Mutating a minibinder against a MoaD/ThiS family protein

The target is a bacterial MoaD/ThiS family protein.

Target sequence: MQVNVKLLGWMREFLGDGIAHFDDKDFELAEGHTLGELINTLGFRTETPFMTMQNGDRVVDSVLDTTVIKDGDKIVFVPPLKGG

Starting binder sequence: NNLTPESTYEEKTDFLNKLIPLADKGQVEEIKKQASSFSIKVVAQLINILAEMLREAKTKKTGKLIIKILDIFFYTYEIMQ

A model of the two together, with the target as the first chain:
Amino acid sequence: MQVNVKLLGWMREFLGDGIAHFDDKDFELAEGHTLGELINTLGFRTETPFMTMQNGDRVVDSVLDTTVIKDGDKIVFVPPLKGG
Amino acid sequence: NNLTPESTYEEKTDFLNKLIPLADKGQVEEIKKQASSFSIKVVAQLINILAEMLREAKTKKTGKLIIKILDIFFYTYEIMQ
Repeated sequence: MQVNVKLLGWMREFLGDGIAHFDDKDFELAEGHTLGELINTLGFRTETPFMTMQNGDRVVDSVLDTTVIKDGDKIVFVPPLKGG
Repeated sequence: NNLTPESTYEEKTDFLNKLIPLADKGQVEEIKKQASSFSIKVVAQLINILAEMLREAKTKKTGKLIIKILDIFFYTYEIMQ
């Protein structure tokens, strides 16, 4: 399934090389993938607290591992400021 | 734009609310210009307030517009460092 992911600010580096500011990235994920599994794959789970949005809805941290991603989902992760 | 680090929360939120229609019109360069006019400390304060506004957004449209503004302010903050 196709999932669109945007990481704001310094978190953009977890999308890989060549991602410009304001860009997002499409991922091919297996059916039944959860937000927790996506976060683990991207590699920022233990970095800092972050806010997760799924299709414009806030998803609290406590349900990330049980929230299923669907084909065409738009996911946004918002970091705190570094040093701030 | 005359925000300082000592400006009130209300003054800062009043400014940020004016950016929402600009984001709706896709005026990214105007938002960048305004964000770049502040000190780095004010930009950081505005990012924190924008994040709170996103957490409390009552509609998906408003949330999407706040995300656009946040993206621009994070960009501006990174450049200032």

Every structure and effect described here is a computed prediction, not a measurement.

Round 1 applies D71L+Y77Q+E78D to the starting design, our current lead, and the modelled interaction gets much weaker. All three positions lie in the binder's fourth helix. In the lead, D71 forms a salt bridge with target K6 and rests against target L8 and F22. Binder Y77 touches target L81, while binder E78 meets target G9, hydrogen bonds to the backbone of target W10 and pairs with target R12. Leucine cannot make a salt bridge, and aspartate has a shorter reach than glutamate. The model cannot place this variant reliably, however, so these explanations remain inferences.

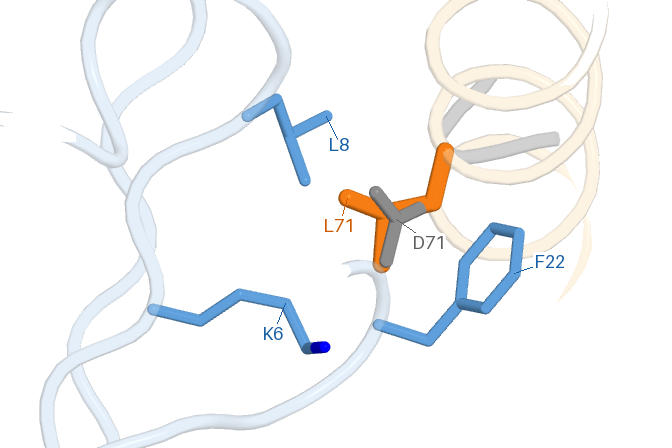
D71L near target K6, L8 and F22, overlaid on the earlier design's pose, with the old side chain gray, the new one orange and target residues blue. In every panel, a dashed line is a polar contact in that particular model; some don't hold up in repeat predictions, and the text doesn't count them.

Round 2 tries R55F+D71Y+F74L, which the model finds far less likely to bind. Binder R55, in the third helix, normally lies against target M51 and R58. Binder F74, in the fourth, spreads its ring across target L8, G9, P79 and L81, a largely nonpolar surface that leucine would probably cover less fully. The acid at 71 is also gone again. With no dependable arrangement for the complex, we cannot divide the blame.

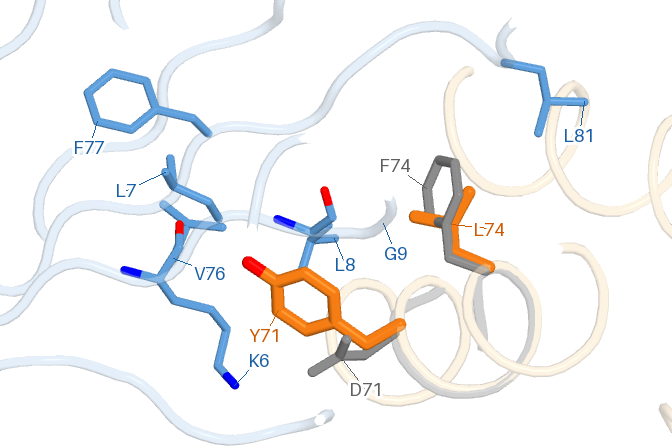
D71Y and F74L overlaid on the earlier design's pose, with target residues including K6, L8, G9 and L81.

In round 3, Y75D weakens the modelled interaction. The tyrosine, on the binder's fourth helix, lies against target H21 and F22, whereas aspartate reaches only F22. A broad aromatic side chain probably suits these loop rings better than a small charged one.

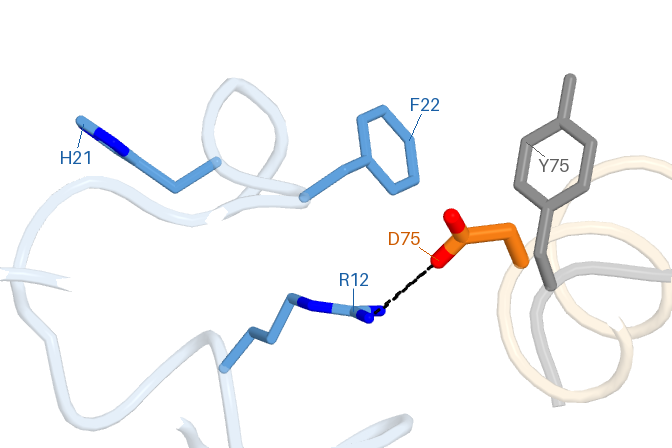
Y75D beside target R12, H21 and F22.

Round 4 combines A44Q+K60N+I67E, and by the model the variant is less likely to bind. Binder position 44, in the third helix, trades a glancing contact with target L81 for equally faint ones with the target's tail, K82 to G84. In the fourth helix, K60 only grazes the target loop from N55 to D57, while N60 hydrogen bonds to the backbone of target N55. Binder E67 keeps the isoleucine's contact with target V76 and adds a salt bridge to target K6. New polar bonds evidently do not guarantee a gain. Putting a charge against valine may cost more than they return, although no mutation is isolated here.

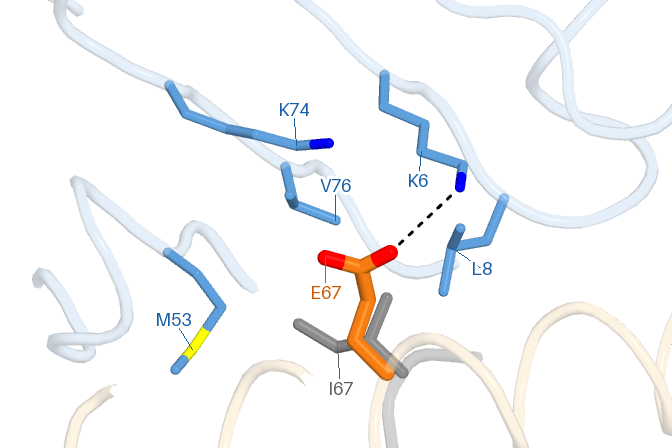
I67E among target K6, L8, M53, K74 and V76.

With L70W in round 5, the modelled interaction becomes much weaker. Binder L70, in the fourth helix, touches target L8, and the tryptophan variant finds no trustworthy placement on the target. The likely reading is that the large ring system does not fit the space leucine occupies.

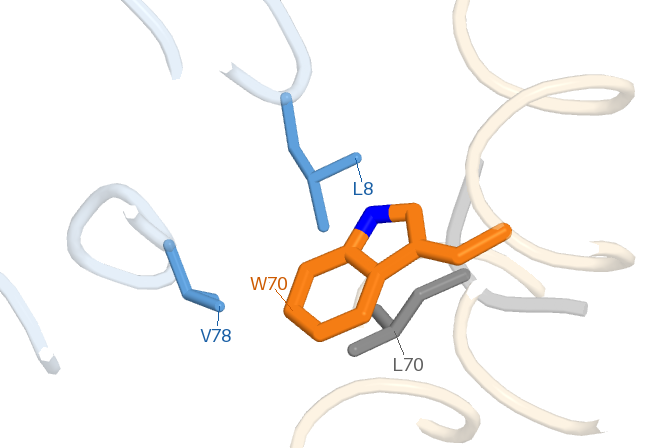
L70W next to target L8 and V78.

Round 6 tests D71M alone, and the model rates binding as far less likely. Methionine could in principle lie against target L8 and F22, but it cannot replace the salt bridge to target K6, and the predicted docking becomes uncertain. Changing this aspartate is therefore enough for a large loss, plausibly because the lysine needs a charged partner.

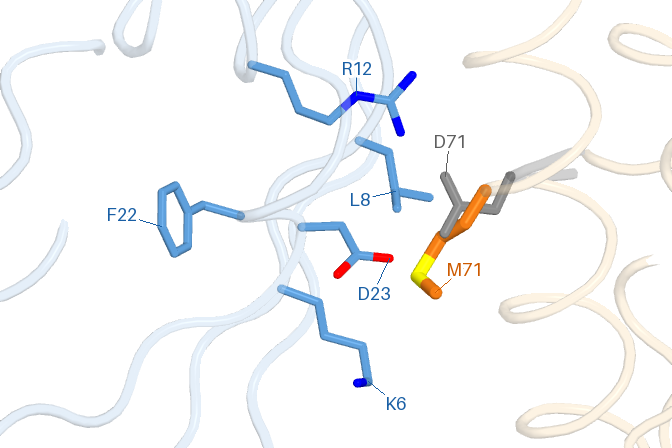
D71M with target K6, L8, R12, F22 and D23.

Round 7 makes I67M and leaves the modelled interaction about the same. Methionine keeps the contact with target V76 and extends to target M53, while binder F74 loses touch with target L8. The gain and loss may offset each other. Position 67 seems to allow some variety in nonpolar shape, and the starting design remains the lead.

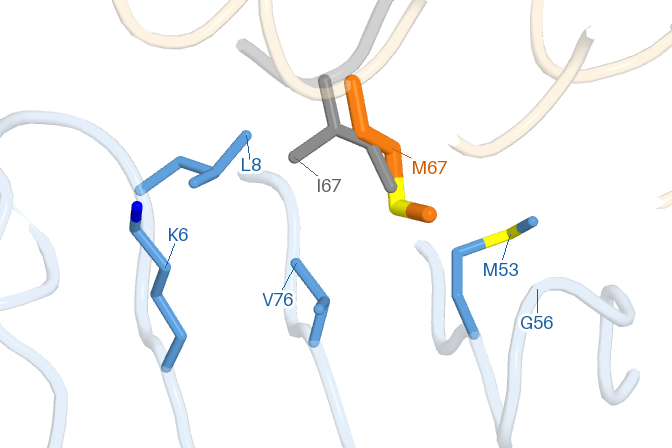
I67M among target K6, L8, M53, G56 and V76.

L70N+Y77N+E78P, in round 8, is much less likely to bind, by the model. The asparagines replace binder side chains that cover target L8 and L81. Proline removes the acid that engages target W10 and R12, and it may also distort the helix because it lacks a backbone amide hydrogen. Any of these could contribute, and the model offers no reliable complex to tell them apart.

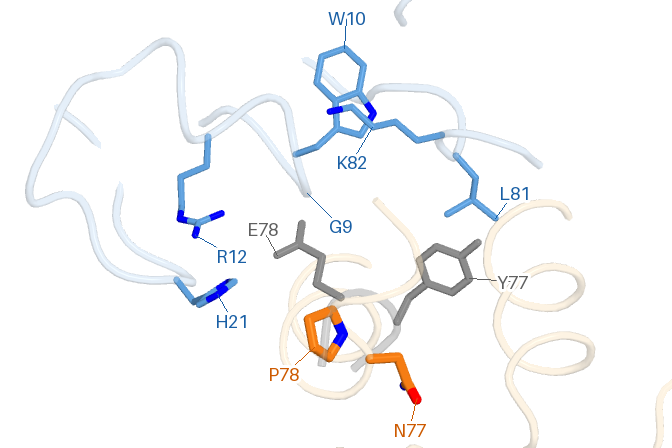
E78P and Y77N overlaid on the earlier design's pose, near target G9, W10, R12, H21, L81 and K82.

Round 9 tries L70F, and the modelled interaction weakens sharply. As with tryptophan, replacing the leucine beside target L8 leaves the binder's placement in doubt. Both aromatic residues are hydrophobic, so shape and size are the probable difficulty.

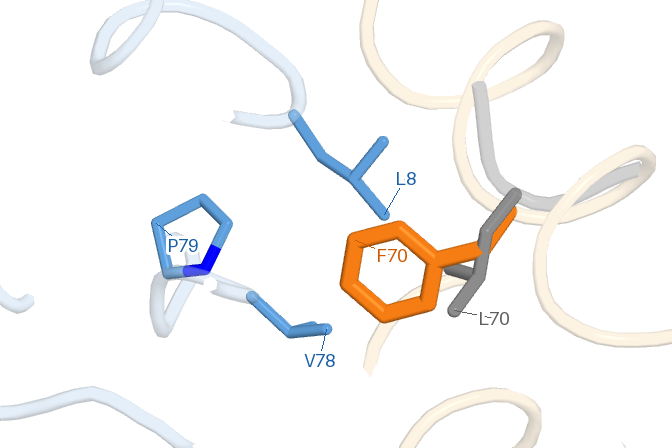
L70F near target L8, V78 and P79.

In round 10, A44T+R55K+Y75E makes binding less likely, by the model. Binder T44 sits more firmly against target L81 than alanine does, and binder N48 gains a hydrogen bond to that residue's backbone. Binder K55 keeps the arginine's contacts with target M51 and R58, and E75 still reaches target H21 and F22. These contacts do not explain the loss, though an acid replacing the ring at 75 recalls round 3.

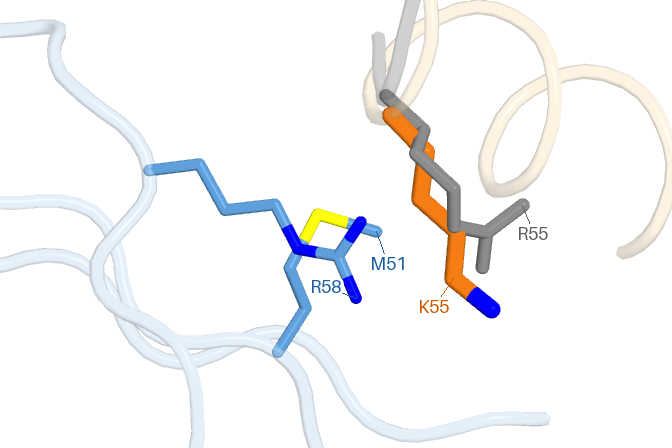
R55K beside target M51 and R58.

Round 11 brings R55L+D71E+E78L, with a much weaker modelled interaction. Leucine at binder position 55 removes a positive charge near target R58, but leucine at 78 gives up the polar bonds to target W10 and R12. Glutamate at 71 preserves the charge facing target K6 while lengthening the side chain. Since the docking is unresolved and the mutations come together, we cannot say whether glutamate alone would be tolerated.

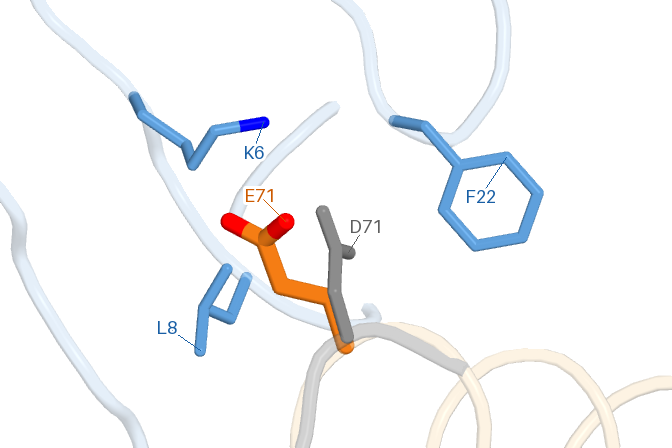
D71E overlaid on the earlier design's pose, near target K6, L8 and F22.

For L54F+R55L+D71N in round 12, the model finds binding far less likely. Binder L54, in the third helix, rests on target M51, as does its neighbor R55, so both partners of that methionine change. Asparagine at 71 keeps roughly the shape of aspartate without the charge that attracts target K6. This fits a need for aspartate, but the variant has no credible placement and the other mutations may matter too.

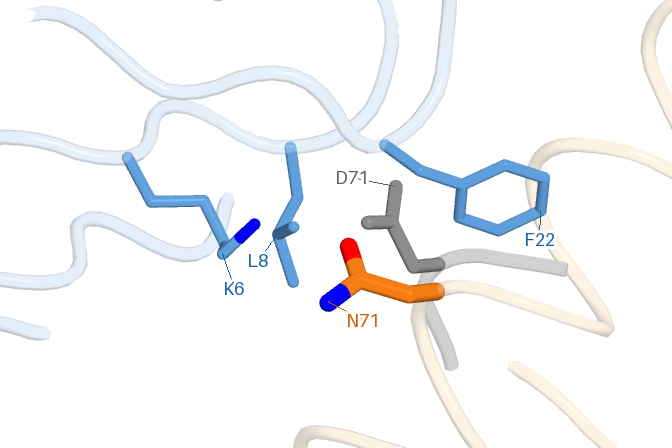
D71N with target K6, L8 and F22.

Round 13 tests A51N, and the modelled interaction gets stronger. The alanine, in the binder's third helix, only brushes target M51, whereas asparagine hydrogen bonds to the backbone of target P79. Elsewhere, binder L54 gains contact with target V78, binder I67 reaches target L8, and binder D71 adds a backbone hydrogen bond with target H21. A short amide suits an exposed loop backbone, and this bond may settle the whole binder more closely. The variant becomes the current lead.

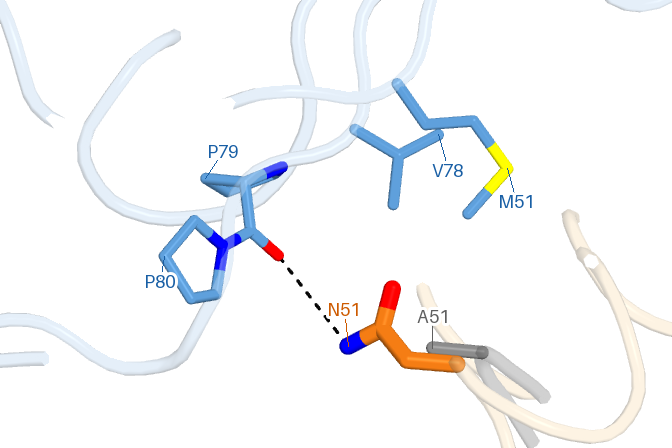
A51N among target M51, V78, P79 and P80.

Round 14 adds T8S+K12L+I67V, which the model judges more likely to bind. Binder positions 8, in a loop, and 12, in the first helix, have no lasting contact with the target before or after. The smaller V67 keeps target V76 but lets go of target L8. Meanwhile, binder L54 reaches target M53, binder K60 meets target D57, and binder K64 meets target G56. Less bulk at 67 might let these surfaces approach, but the distant mutations could also contribute. All three are carried forward.

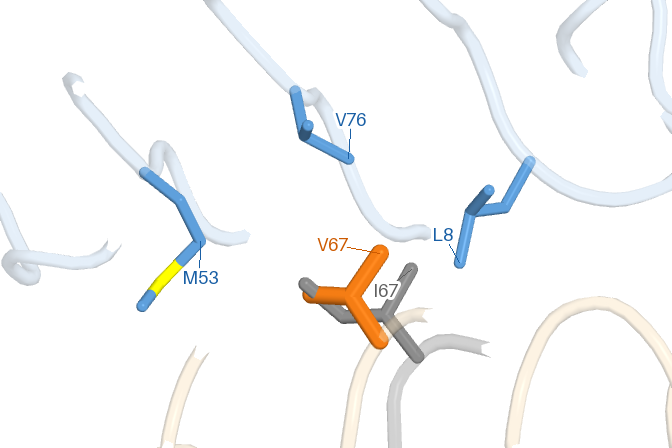
I67V near target L8, M53 and V76.

In round 15, N1S+S7T+M80K strengthens the modelled interaction. Binder positions 1 and 7 lie in the opening loop, and 80 is near the end of the fourth helix. None holds a consistent contact with the target in either form, so the contacts leave this gain unexplained. The variant takes over as the current lead.

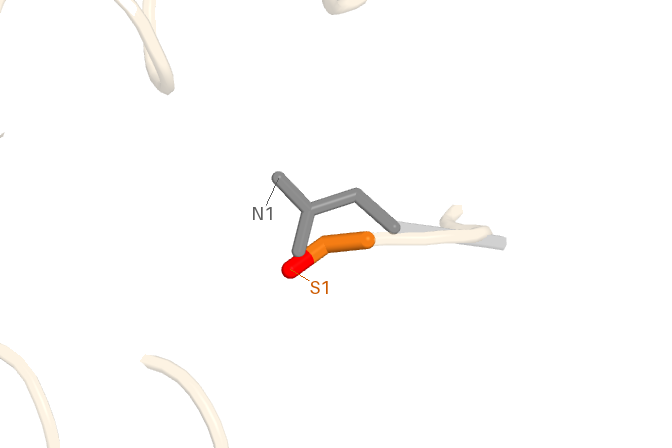
N1S, with no target residue close enough to be drawn.

Round 16 tries K32Y+N51F+K60N, and binding becomes less likely, by the model. In the binder's second helix, K32 touches target F22, a contact that tyrosine does not keep. Binder F51 covers target M51, V78, P79 and P80 but cannot make the asparagine's hydrogen bond to P79. At binder position 60, a salt bridge to target D57 becomes a hydrogen bond. Binder R55 gains a backbone hydrogen bond with target R58, while binder V67 loses target V76. Losing the bond at 51 is a plausible cause given round 13, though it is not isolated.

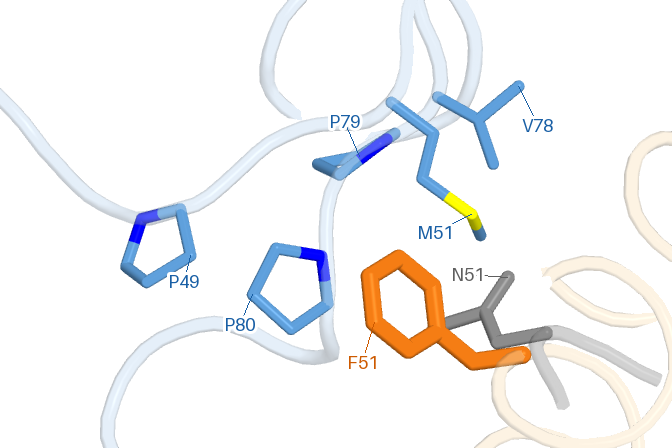
N51F among target P49, M51, V78, P79 and P80.

With R55Q in round 17, the modelled interaction is weaker. Binder R55 lies close to target R58, so removing its positive charge might seem helpful. Yet glutamine keeps only target M51 and loses R58, and binder V67 slips off target V76. Arginines can stack despite their like charges, and that contact may be worth more here than the repulsion costs.

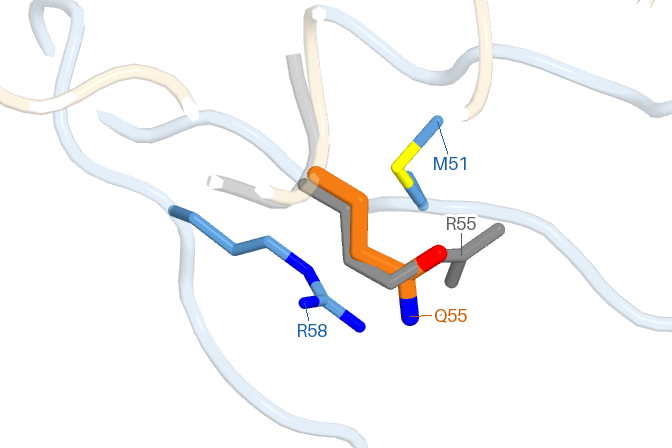
R55Q beside target M51 and R58.

Round 18 makes K60T, which is about as likely to bind as the lead, by the model. Threonine still lies against target G56 and D57, and it replaces the salt bridge to D57 with a hydrogen bond. A neutral polar partner seems sufficient for this loop, which also makes K60N a less likely culprit in round 16. The lead keeps K60.

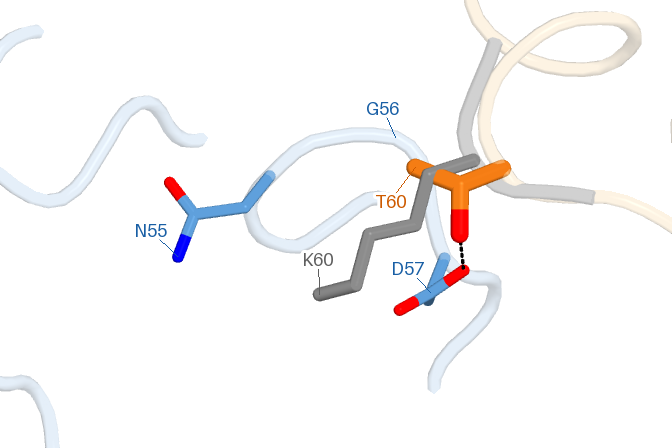
K60T at the target loop of N55, G56 and D57.

In round 19, L54K makes the modelled interaction much weaker. Leucine covers target M51, M53 and V78, a nonpolar patch on the strands. Lysine still touches the methionines but loses V78, while binder K60 loses target G56 and binder V67 loses target V76. A charge is probably costly to bury here, and it appears to disturb the neighboring contacts.

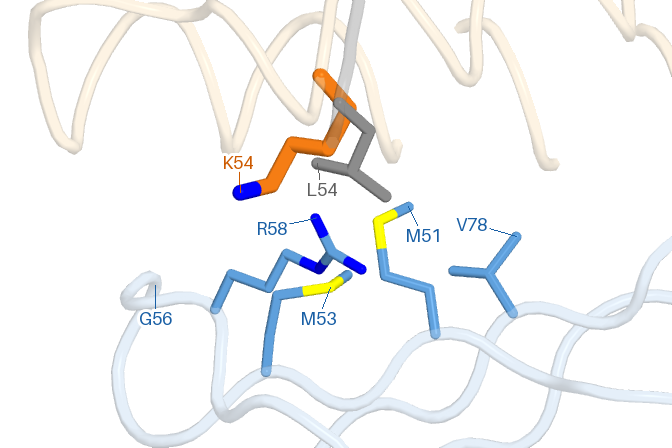
L54K among target M51, M53, G56, R58 and V78.

The best design is the lead from round 15, carrying N1S+S7T+T8S+K12L+A51N+I67V+M80K. By the model, it is far more likely to bind than the starting design, and its interface is predicted with confidence.

Final binder sequence: SNLTPETSYEELTDFLNKLIPLADKGQVEEIKKQASSFSIKVVAQLINILNEMLREAKTKKTGKLIVKILDIFFYTYEIKQ

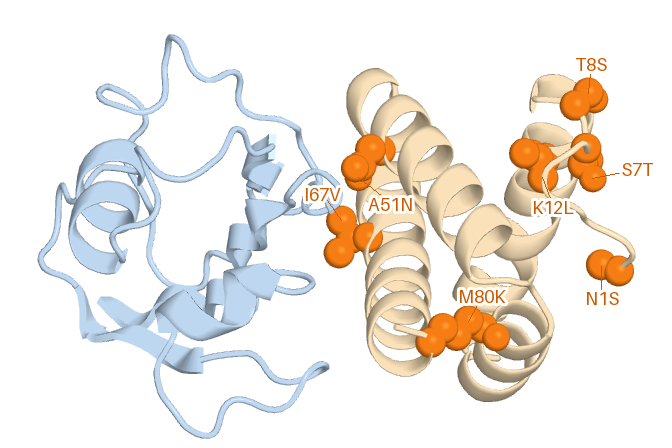
The final complex, with the target pale blue, the binder pale orange and side chains that differ from the start shown as orange spheres.

Against this target, the predictions favor a nonpolar center with well-placed polar groups around it. On the binder's third helix, they favor asparagine at 51 for the backbone of target P79, leucine at 54 for target M51, M53 and V78, and arginine at 55 against target M51 and R58. On the fourth, they favor aspartate at 71 for target K6, an aromatic ring at 75 for target H21 and F22, and a modest nonpolar residue at 67 for target V76. Leucine is preferred at 70, although it is not among the final design's main contacts, while position 60 accepts lysine or threonine beside target D57.

Binder F74 and Y77 cover the surface around target L81, and binder E78 engages target W10 and R12. These are reasonable to keep, though they are only ever changed alongside other positions. The predictions argue against aromatic bulk at 70, lysine at 54, acids at 75, shortening R55 to glutamine and replacing D71.